# Editing a nanobody against a KTSC domain-containing protein

Our starting design is a 118-residue nanobody that sits against a largely helical face of its target, a KTSC domain-containing protein from Phyllobacteriaceae. Every structure and effect described here comes from computational prediction, not measurement.

Target sequence: MPAPLPQRAPRLRGAVPRIRRQPIRSTSIHEVGYDPDTRMLDVKFIGGGLYRYADVPPFLHEALLIAPSPGRFVNERIRGRFGCHRIG

Starting design: QVQLVQSGGGLVQAGGSLRLSCAASVRLSSLAFMGWYRQAPGKQRELVADIYIGGYPIYADSGKGRFTISRDNAKNTVYLQMNRLKPEDTAVYYCHALYKGVPGQEAWGQGTQVTVSS

Here is the predicted structure of the unmutated complex.
Amino acid sequence: MPAPLPQRAPRLRGAVPRIRRQPIRSTSIHEVGYDPDTRMLDVKFIGGGLYRYADVPPFLHEALLIAPSPGRFVNERIRGRFGCHRIG
Amino acid sequence: QVQLVQSGGGLVQAGGSLRLSCAASVRLSSLAFMGWYRQAPGKQRELVADIYIGGYPIYADSGKGRFTISRDNAKNTVYLQMNRLKPEDTAVYYCHALYKGVPGQEAWGQGTQVTVSS
């Protein structure tokens, strides 16, 4: 079952610091990146944009990486709970 | 095979309280998180609350401010205290856990009915 559509988010203003992303096995998410110092989580959706979530605790990123459905994980535990901006 | 065994639940009048319990057959440190989903008749199952390793809770909006999730590592048990219950909280509540591993594996409890009468 495909993951829900990416959440609606405003675009960030100005230059956006890069976070290295890695591929993840998912039907809805192409890549995930996380900076533990800034606690920013980037999610690049298949067929969709790149979104940055603010203030994401490290153990949520860790759980996302092992989740059986990363798309469902994001929808249920990340989306709507953390500040979010579209950055690409 | 790891099992999640639920207890608690039942019938309560609006404004009342219930405490749900879920005991795991493994140490809680083996889990990335543990918590509850619920499913009301005719509705999709929804996350209610999770507690992560290290004690960090996440609450769905529907129960925020009324529900508290906690754990007892010695008993391998997680609790959901539900206060100021509303008829809208009526649902089957399912304990859920994600095992740490590659890939992580989900476990589900048997479900317990919570019915809140007006």

Numbering runs sequentially along each chain, and every edit is to the binder. Binder residues Phe33, Tyr37, Leu47 and Asp50 surround target Arg77. The binder's CDR2 loop covers target Phe59 and Leu60 and reaches Arg81, while CDR3 meets target Ile66, Pro68 and Arg72.

## Trial 1

Q: Binder Tyr56 rests on target Pro57 and Phe59, and binder Gly104 shares a backbone hydrogen bond with target Ile66. Could Tyr56Leu with Gly104Thr give a tighter predicted hold?

A: No, the predicted hold is far looser, and no reliable pose emerges. Losing the ring or crowding the backbone bond might be responsible, but we cannot separate the two.

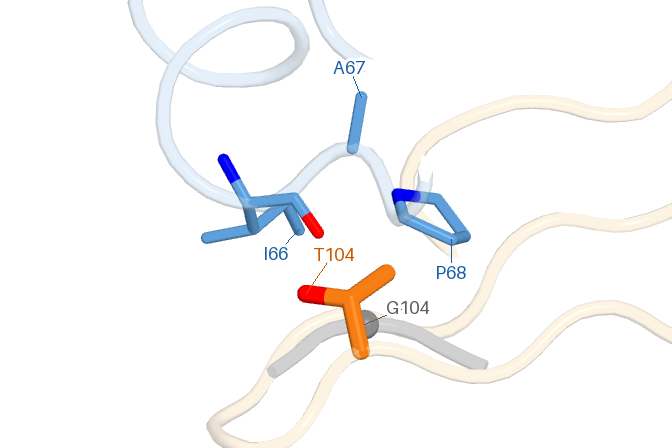
Gly104Thr laid onto the earlier design's pose by target Ile66, Ala67 and Pro68, with the old residue gray, the new orange and the target blue. Here and below, any dashes link polar atoms that lie close in one sampled model; a bond that most other predictions lack is treated as absent in the text.

## Trial 2

Q: Binder Gly54 and Pro57, both in CDR2, make no steady target contact. Can Gly54Glu with Pro57Leu be regarded as beneficial for modelled engagement?

A: Yes, the pair is predicted to be beneficial, and both edits carry forward. Binder Glu54 leans on target Phe59, despite lying near the like-charged target Glu62, while binder Leu57 finds no steady partner. Binder Ile58 now reaches target Arg77, to which binder Tyr52 loses its hydrogen bond. The added packing may help, though neither edit is isolated.

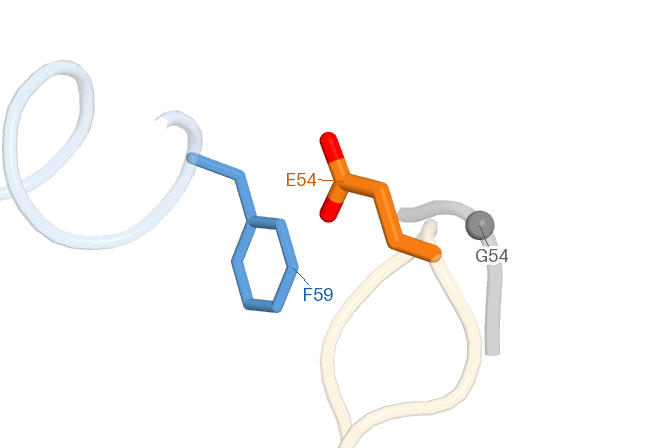
Gly54Glu beside target Phe59.

## Trial 3

Q: In CDR3, binder Leu98 lies against target Ile66 and Pro68. If we make Leu98Pro, do we lose predicted affinity?

A: Yes, predicted affinity falls. Proline keeps target Pro68 but gives up Ile66. Its compact ring probably covers less of this nonpolar patch, and it may also strain the backbone.

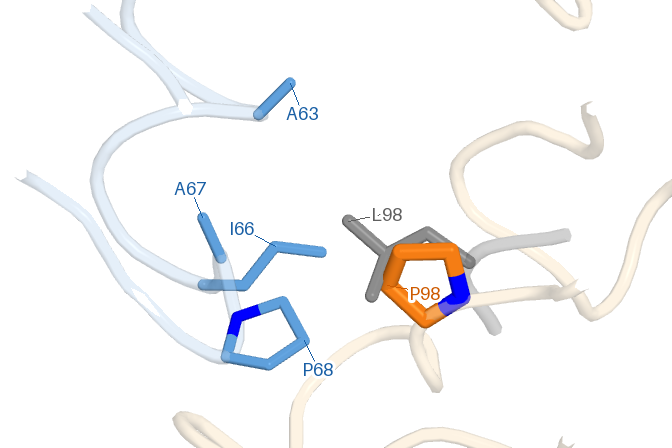
Leu98Pro with target Ala63, Ile66, Ala67 and Pro68.

## Trial 4

Q: Binder Tyr56 now sits on target Phe59 and Leu60, and binder Lys100 grazes target Ile66. Is the variant with Tyr56Val and Lys100Trp predicted to be a poorer binder than the running best?

A: Yes, a far poorer one in the model, with no dependable placement. Valine may be too small to replace the ring, although the bulky tryptophan could also interfere.

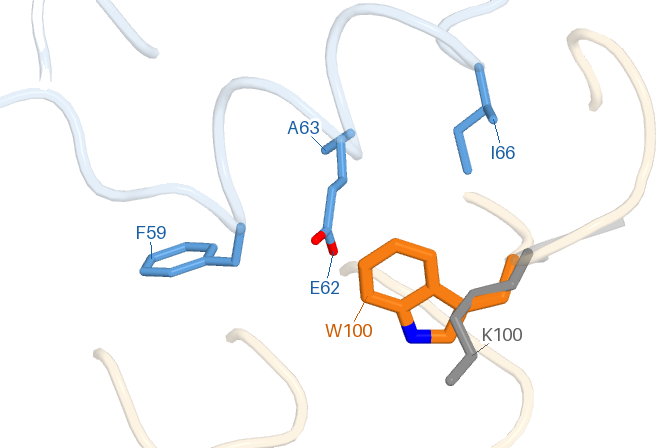
Lys100Trp with target Phe59, Glu62, Ala63 and Ile66.

## Trial 5

Q: Binder Phe33, in CDR1, contacts target Phe73 and Arg77, while binder Tyr56 covers target Phe59 and Leu60. Will Phe33Ser with Tyr56Ile let the modelled binder engage more strongly?

A: No, it is expected to engage far less strongly, and its position becomes uncertain. Removing two aromatic rings plausibly strips away too much packing surface.

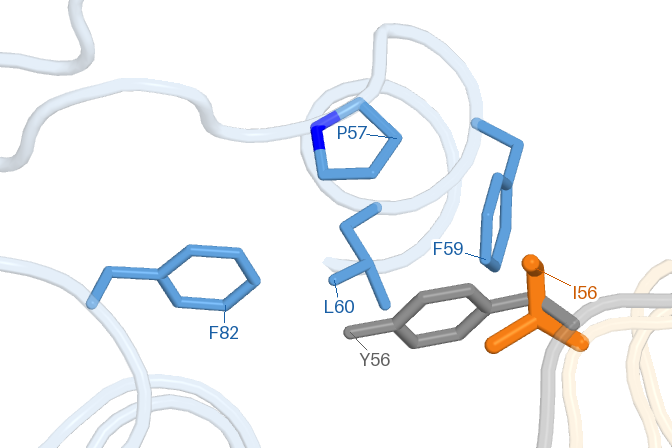
Tyr56Ile with target Pro57, Phe59, Leu60 and Phe82.

## Trial 6

Q: In CDR3, binder Tyr99 brushes target Ile66, and binder Pro103 has no lasting contact. Does Tyr99Val with Pro103Arg strengthen predicted binding?

A: Yes, predicted binding strengthens, and both edits join the running best. Binder Arg103 hydrogen-bonds to the backbone of target Arg25 and Ala67, and lies along target Arg25, Ile66 and Pro70. Binder Val99 stays peripheral, and binder Glu106 loses its salt bridge to target Arg72. Arginine's reach and hydrogen-bond donors offer a likely explanation, but the gain belongs to the pair.

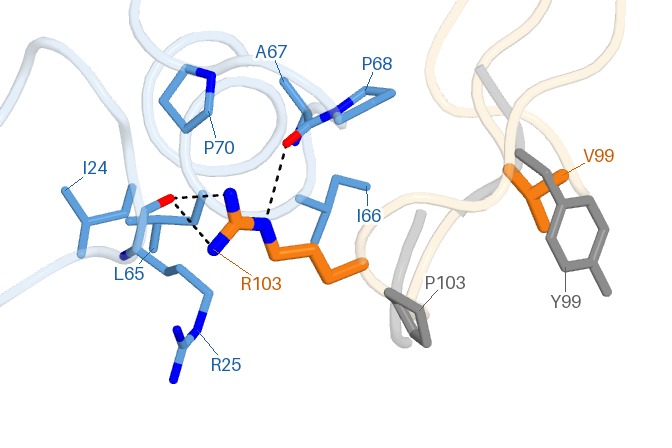
Pro103Arg and Tyr99Val with target residues including Arg25, Ile66, Ala67 and Pro70.

## Trial 7

Q: Binder Glu54 touches target Phe59 near target Glu62, and binder Lys100 skims target Ile66. Could Glu54Asp with Lys100Glu tighten the computed hold?

A: No, the computed hold loosens. Binder Asp54 still meets target Phe59, but binder Tyr52 and Tyr56 slip off it, and binder Glu100 brings negative charge close to target Glu62. Repulsion, disturbed packing or both could explain the loss.

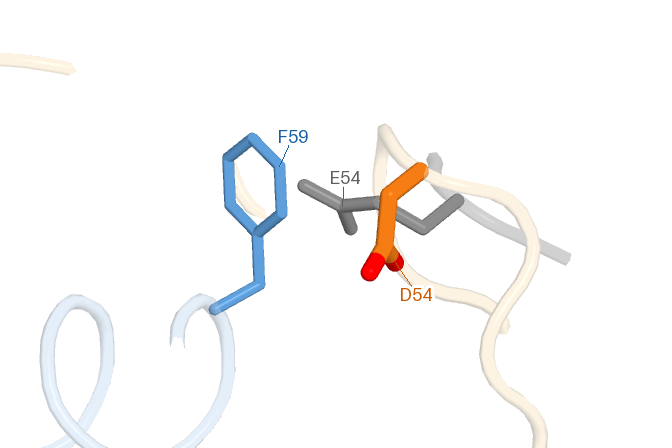
Glu54Asp beside target Phe59.

## Trial 8

Q: Binder Tyr52 presses against target Phe59 and Leu60, and binder Arg103 bonds to the target backbone at Arg25 and Ala67. Can Tyr52Arg with Arg103Trp be regarded as beneficial for predicted engagement?

A: No, the pair is predicted to be highly detrimental, leaving no trustworthy pose. Charge probably suits the nonpolar patch poorly, and tryptophan is unlikely to reproduce arginine's hydrogen bonds.

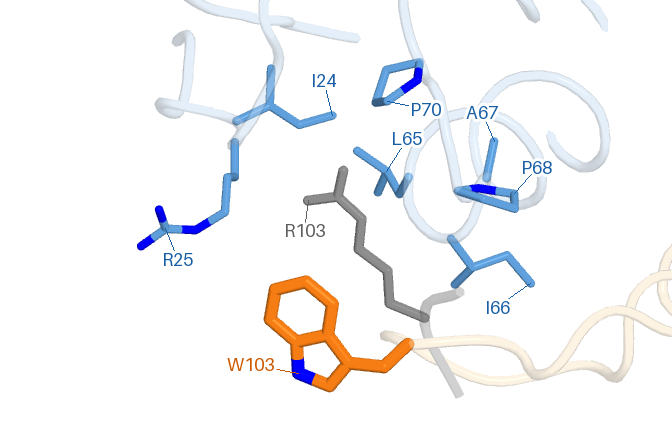
Arg103Trp laid onto the earlier design's pose, with target residues including Arg25, Ile66, Ala67 and Pro70.

## Trial 9

Q: Binder Gly101, in CDR3, only just reaches target Ile66. If we make Gly101Asn, do we lose predicted affinity?

A: No, predicted affinity is roughly kept, though the edit is not adopted. Asparagine remains at the fringe, which may explain the tolerance, even as binder Arg103 loses its bond to target Ala67.

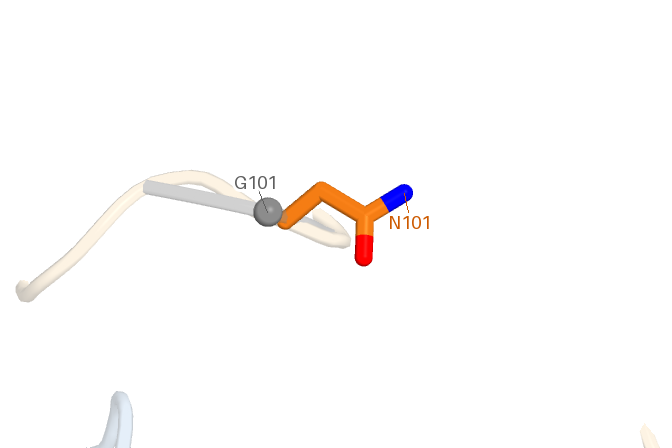
Gly101Asn, with no target residue close enough to draw.

## Trial 10

Q: Binder Asp50 forms a salt bridge with target Arg77, which binder His96 scarcely contacts. Is the variant with Asp50Gln and His96Trp a poorer predicted binder than the running best?

A: Yes, it is predicted to be far poorer and cannot be placed with confidence. Neutral glutamine cannot keep the salt bridge, and tryptophan may crowd the site; either could be the cause.

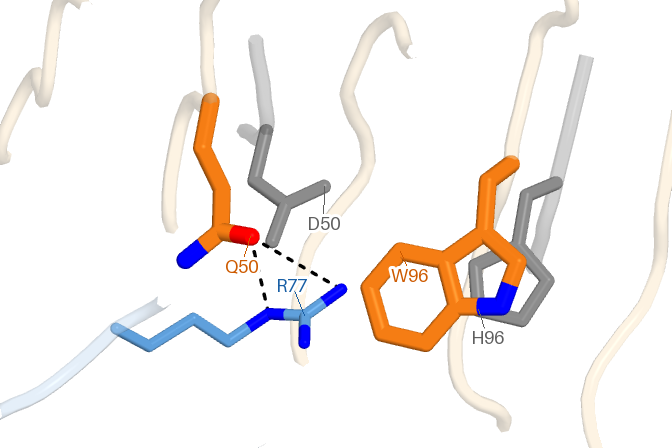
Asp50Gln and His96Trp around target Arg77.

## Trial 11

Q: Binder Phe33 currently rests on target Arg77, and binder Glu106 on target Pro68. Will Phe33Ser with Glu106Gln let the modelled binder engage more strongly?

A: No, it is expected to engage less strongly. Binder Gln106 keeps its contact, but binder Ser33 has no steady partner, and binder Tyr37 lets go of target Glu76. The missing ring may leave this region less well supported, though the second edit could contribute.

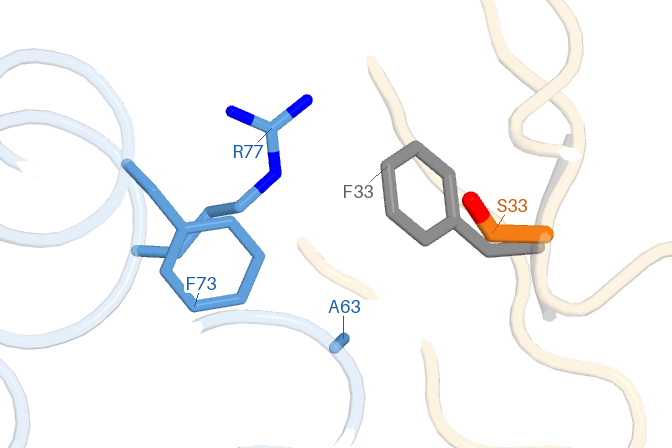
Phe33Ser with target Ala63, Phe73 and Arg77.

## Trial 12

Q: Binder Ile58 nestles against target Arg77 and Arg81, and binder Gly104 bonds to the backbone of target Ile66. Does Ile58Asp with Gly104Met strengthen computed binding?

A: No, computed binding gets much weaker. Binder Asp58 gains a salt bridge to target Arg81, and binder Met104 keeps the backbone bond while adding contact with target Pro68. However, binder Tyr56 loses target Leu60, and binder Tyr59 and Arg103 lose hydrogen bonds to target Arg81 and Arg25, respectively. The new charge pair apparently cannot repay that disruption.

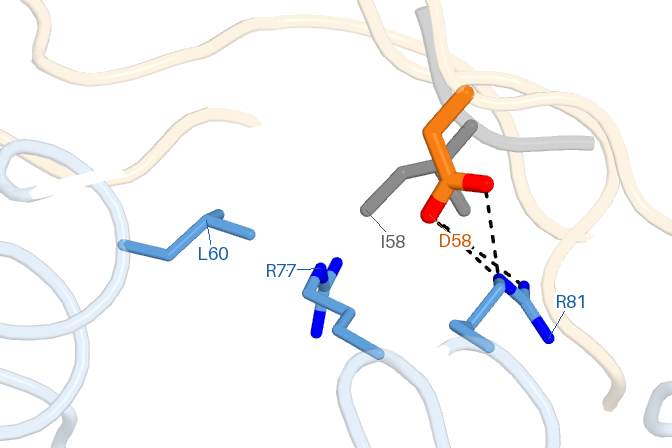
Ile58Asp with target Leu60, Arg77 and Arg81.

## Trial 13

Q: Binder Tyr52 sets its ring against target Phe59 and Leu60. Could Tyr52Phe give a tighter predicted hold?

A: Yes, the predicted hold is tighter, and this becomes the running best. Phenylalanine keeps both contacts, and binder Glu106 regains its salt bridge with target Arg72. Tyrosine had already lost its hydrogen bond to target Arg77, so removing the hydroxyl may spare the cost of burying a polar group.

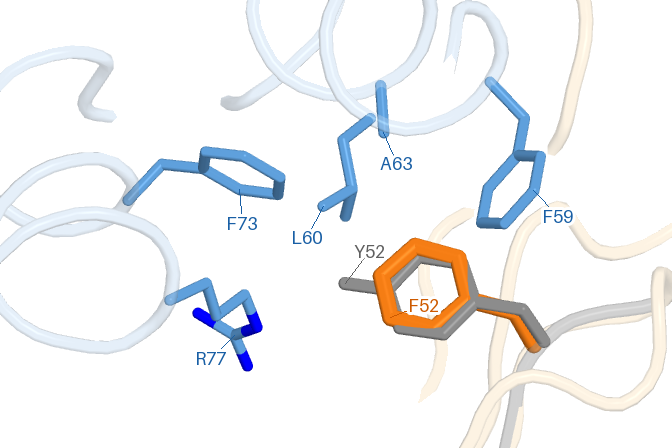
Tyr52Phe with target Phe59, Leu60, Ala63, Phe73 and Arg77.

## Trial 14

Q: Binder Ile58 still contacts target Arg77 and Arg81. Can Ile58Tyr alone be regarded as beneficial for modelled engagement?

A: No, it is strongly detrimental in the model. Tyrosine keeps only target Arg81. As in trial 12, binder Tyr56 leaves target Leu60, and binder Tyr59 loses its backbone bond to target Arg81. The shared pattern suggests that isoleucine's shape helps seat this stretch of CDR2.

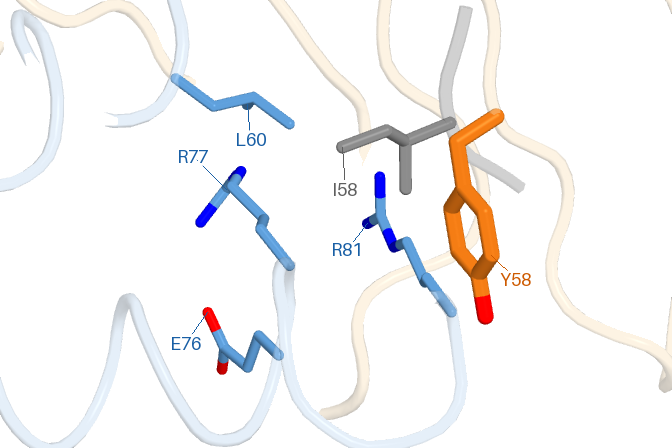
Ile58Tyr with target Leu60, Glu76, Arg77 and Arg81.

## Trial 15

Q: Binder Glu54 lies on target Phe59, close to target Glu62. If we make Glu54Gln, do we lose predicted affinity?

A: No, predicted affinity stays about level, and the running best keeps glutamate. Glutamine preserves the packing and removes the like-charge pairing, suggesting that charge matters little here.

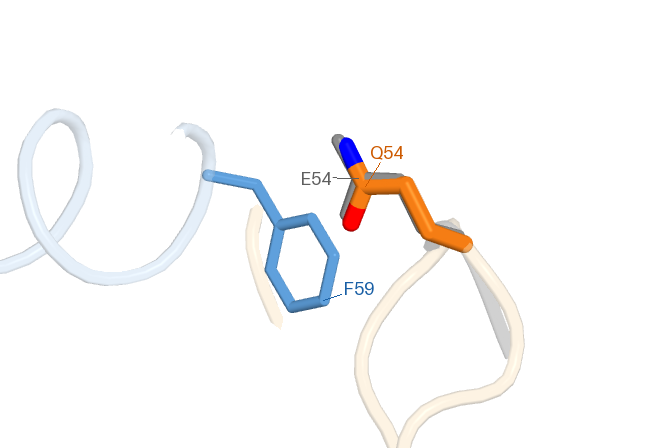
Glu54Gln beside target Phe59.

## Trial 16

Q: Binder Phe33 meets target Phe73 and Arg77, and binder Tyr56 meets target Phe59 and Leu60. Is the variant with Phe33Glu and Tyr56Val predicted to be a poorer binder than the running best?

A: Yes, it is predicted to be far poorer. Binder Glu33 forms a salt bridge with target Arg77, but binder Val56 reaches only target Phe59, and binder Leu98 shifts from target Ile66 to Pro68. A salt bridge again seems insufficient to offset lost packing.

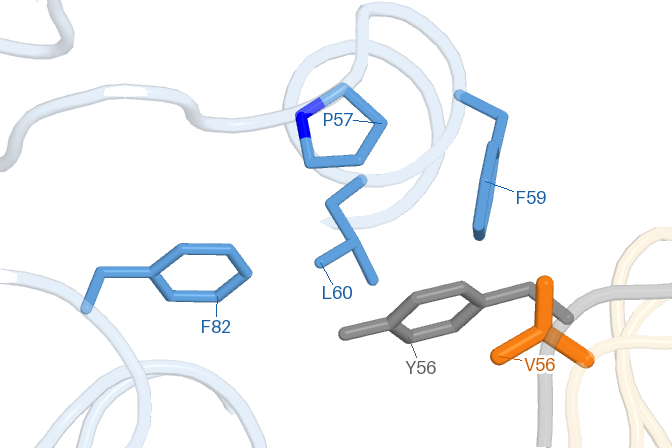
Tyr56Val with target Pro57, Phe59, Leu60 and Phe82.

## What this target wants

The best design overall comes from trial 13. It carries Gly54Glu, Pro57Leu, Tyr99Val, Pro103Arg and Tyr52Phe, and is predicted to bind far better than the start, with a confidently modelled interface.

Final design: QVQLVQSGGGLVQAGGSLRLSCAASVRLSSLAFMGWYRQAPGKQRELVADIFIEGYLIYADSGKGRFTISRDNAKNTVYLQMNRLKPEDTAVYYCHALVKGVRGQEAWGQGTQVTVSS

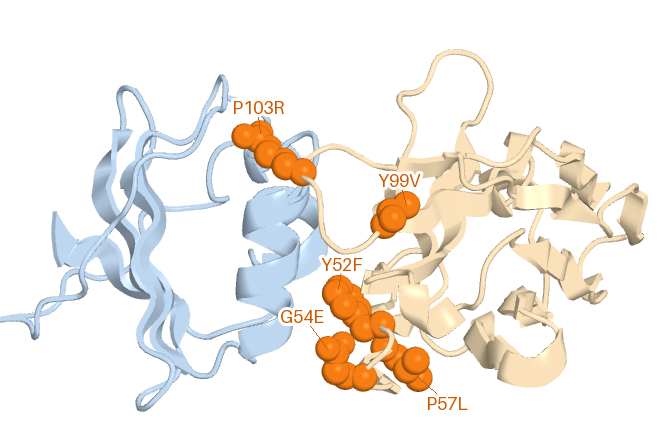
The final complex, with the target pale blue, the binder pale orange and side chains that differ from the start as orange spheres.

Over target Phe59 and Leu60, the predictions favor aromatic rings, with phenylalanine at binder position 52 and tyrosine at 56, flanked by glutamate or glutamine at 54. Around target Arg77, they favor binder Phe33, acidic Asp50 and branched, nonpolar Ile58. Near target Ile66, they favor binder Leu98 for packing, Arg103 for reaching the target backbone, and small Gly104. The evidence for binder positions 33, 50, 56, 103 and 104 comes only from paired edits, so it is less certain.

The predictions discourage shrinking the aromatic side chains or placing proline at binder position 98, aspartate or tyrosine at 58, and possibly an acid at 100. Above all, they favor preserving close packing and backbone hydrogen bonds over trading them for a new salt bridge.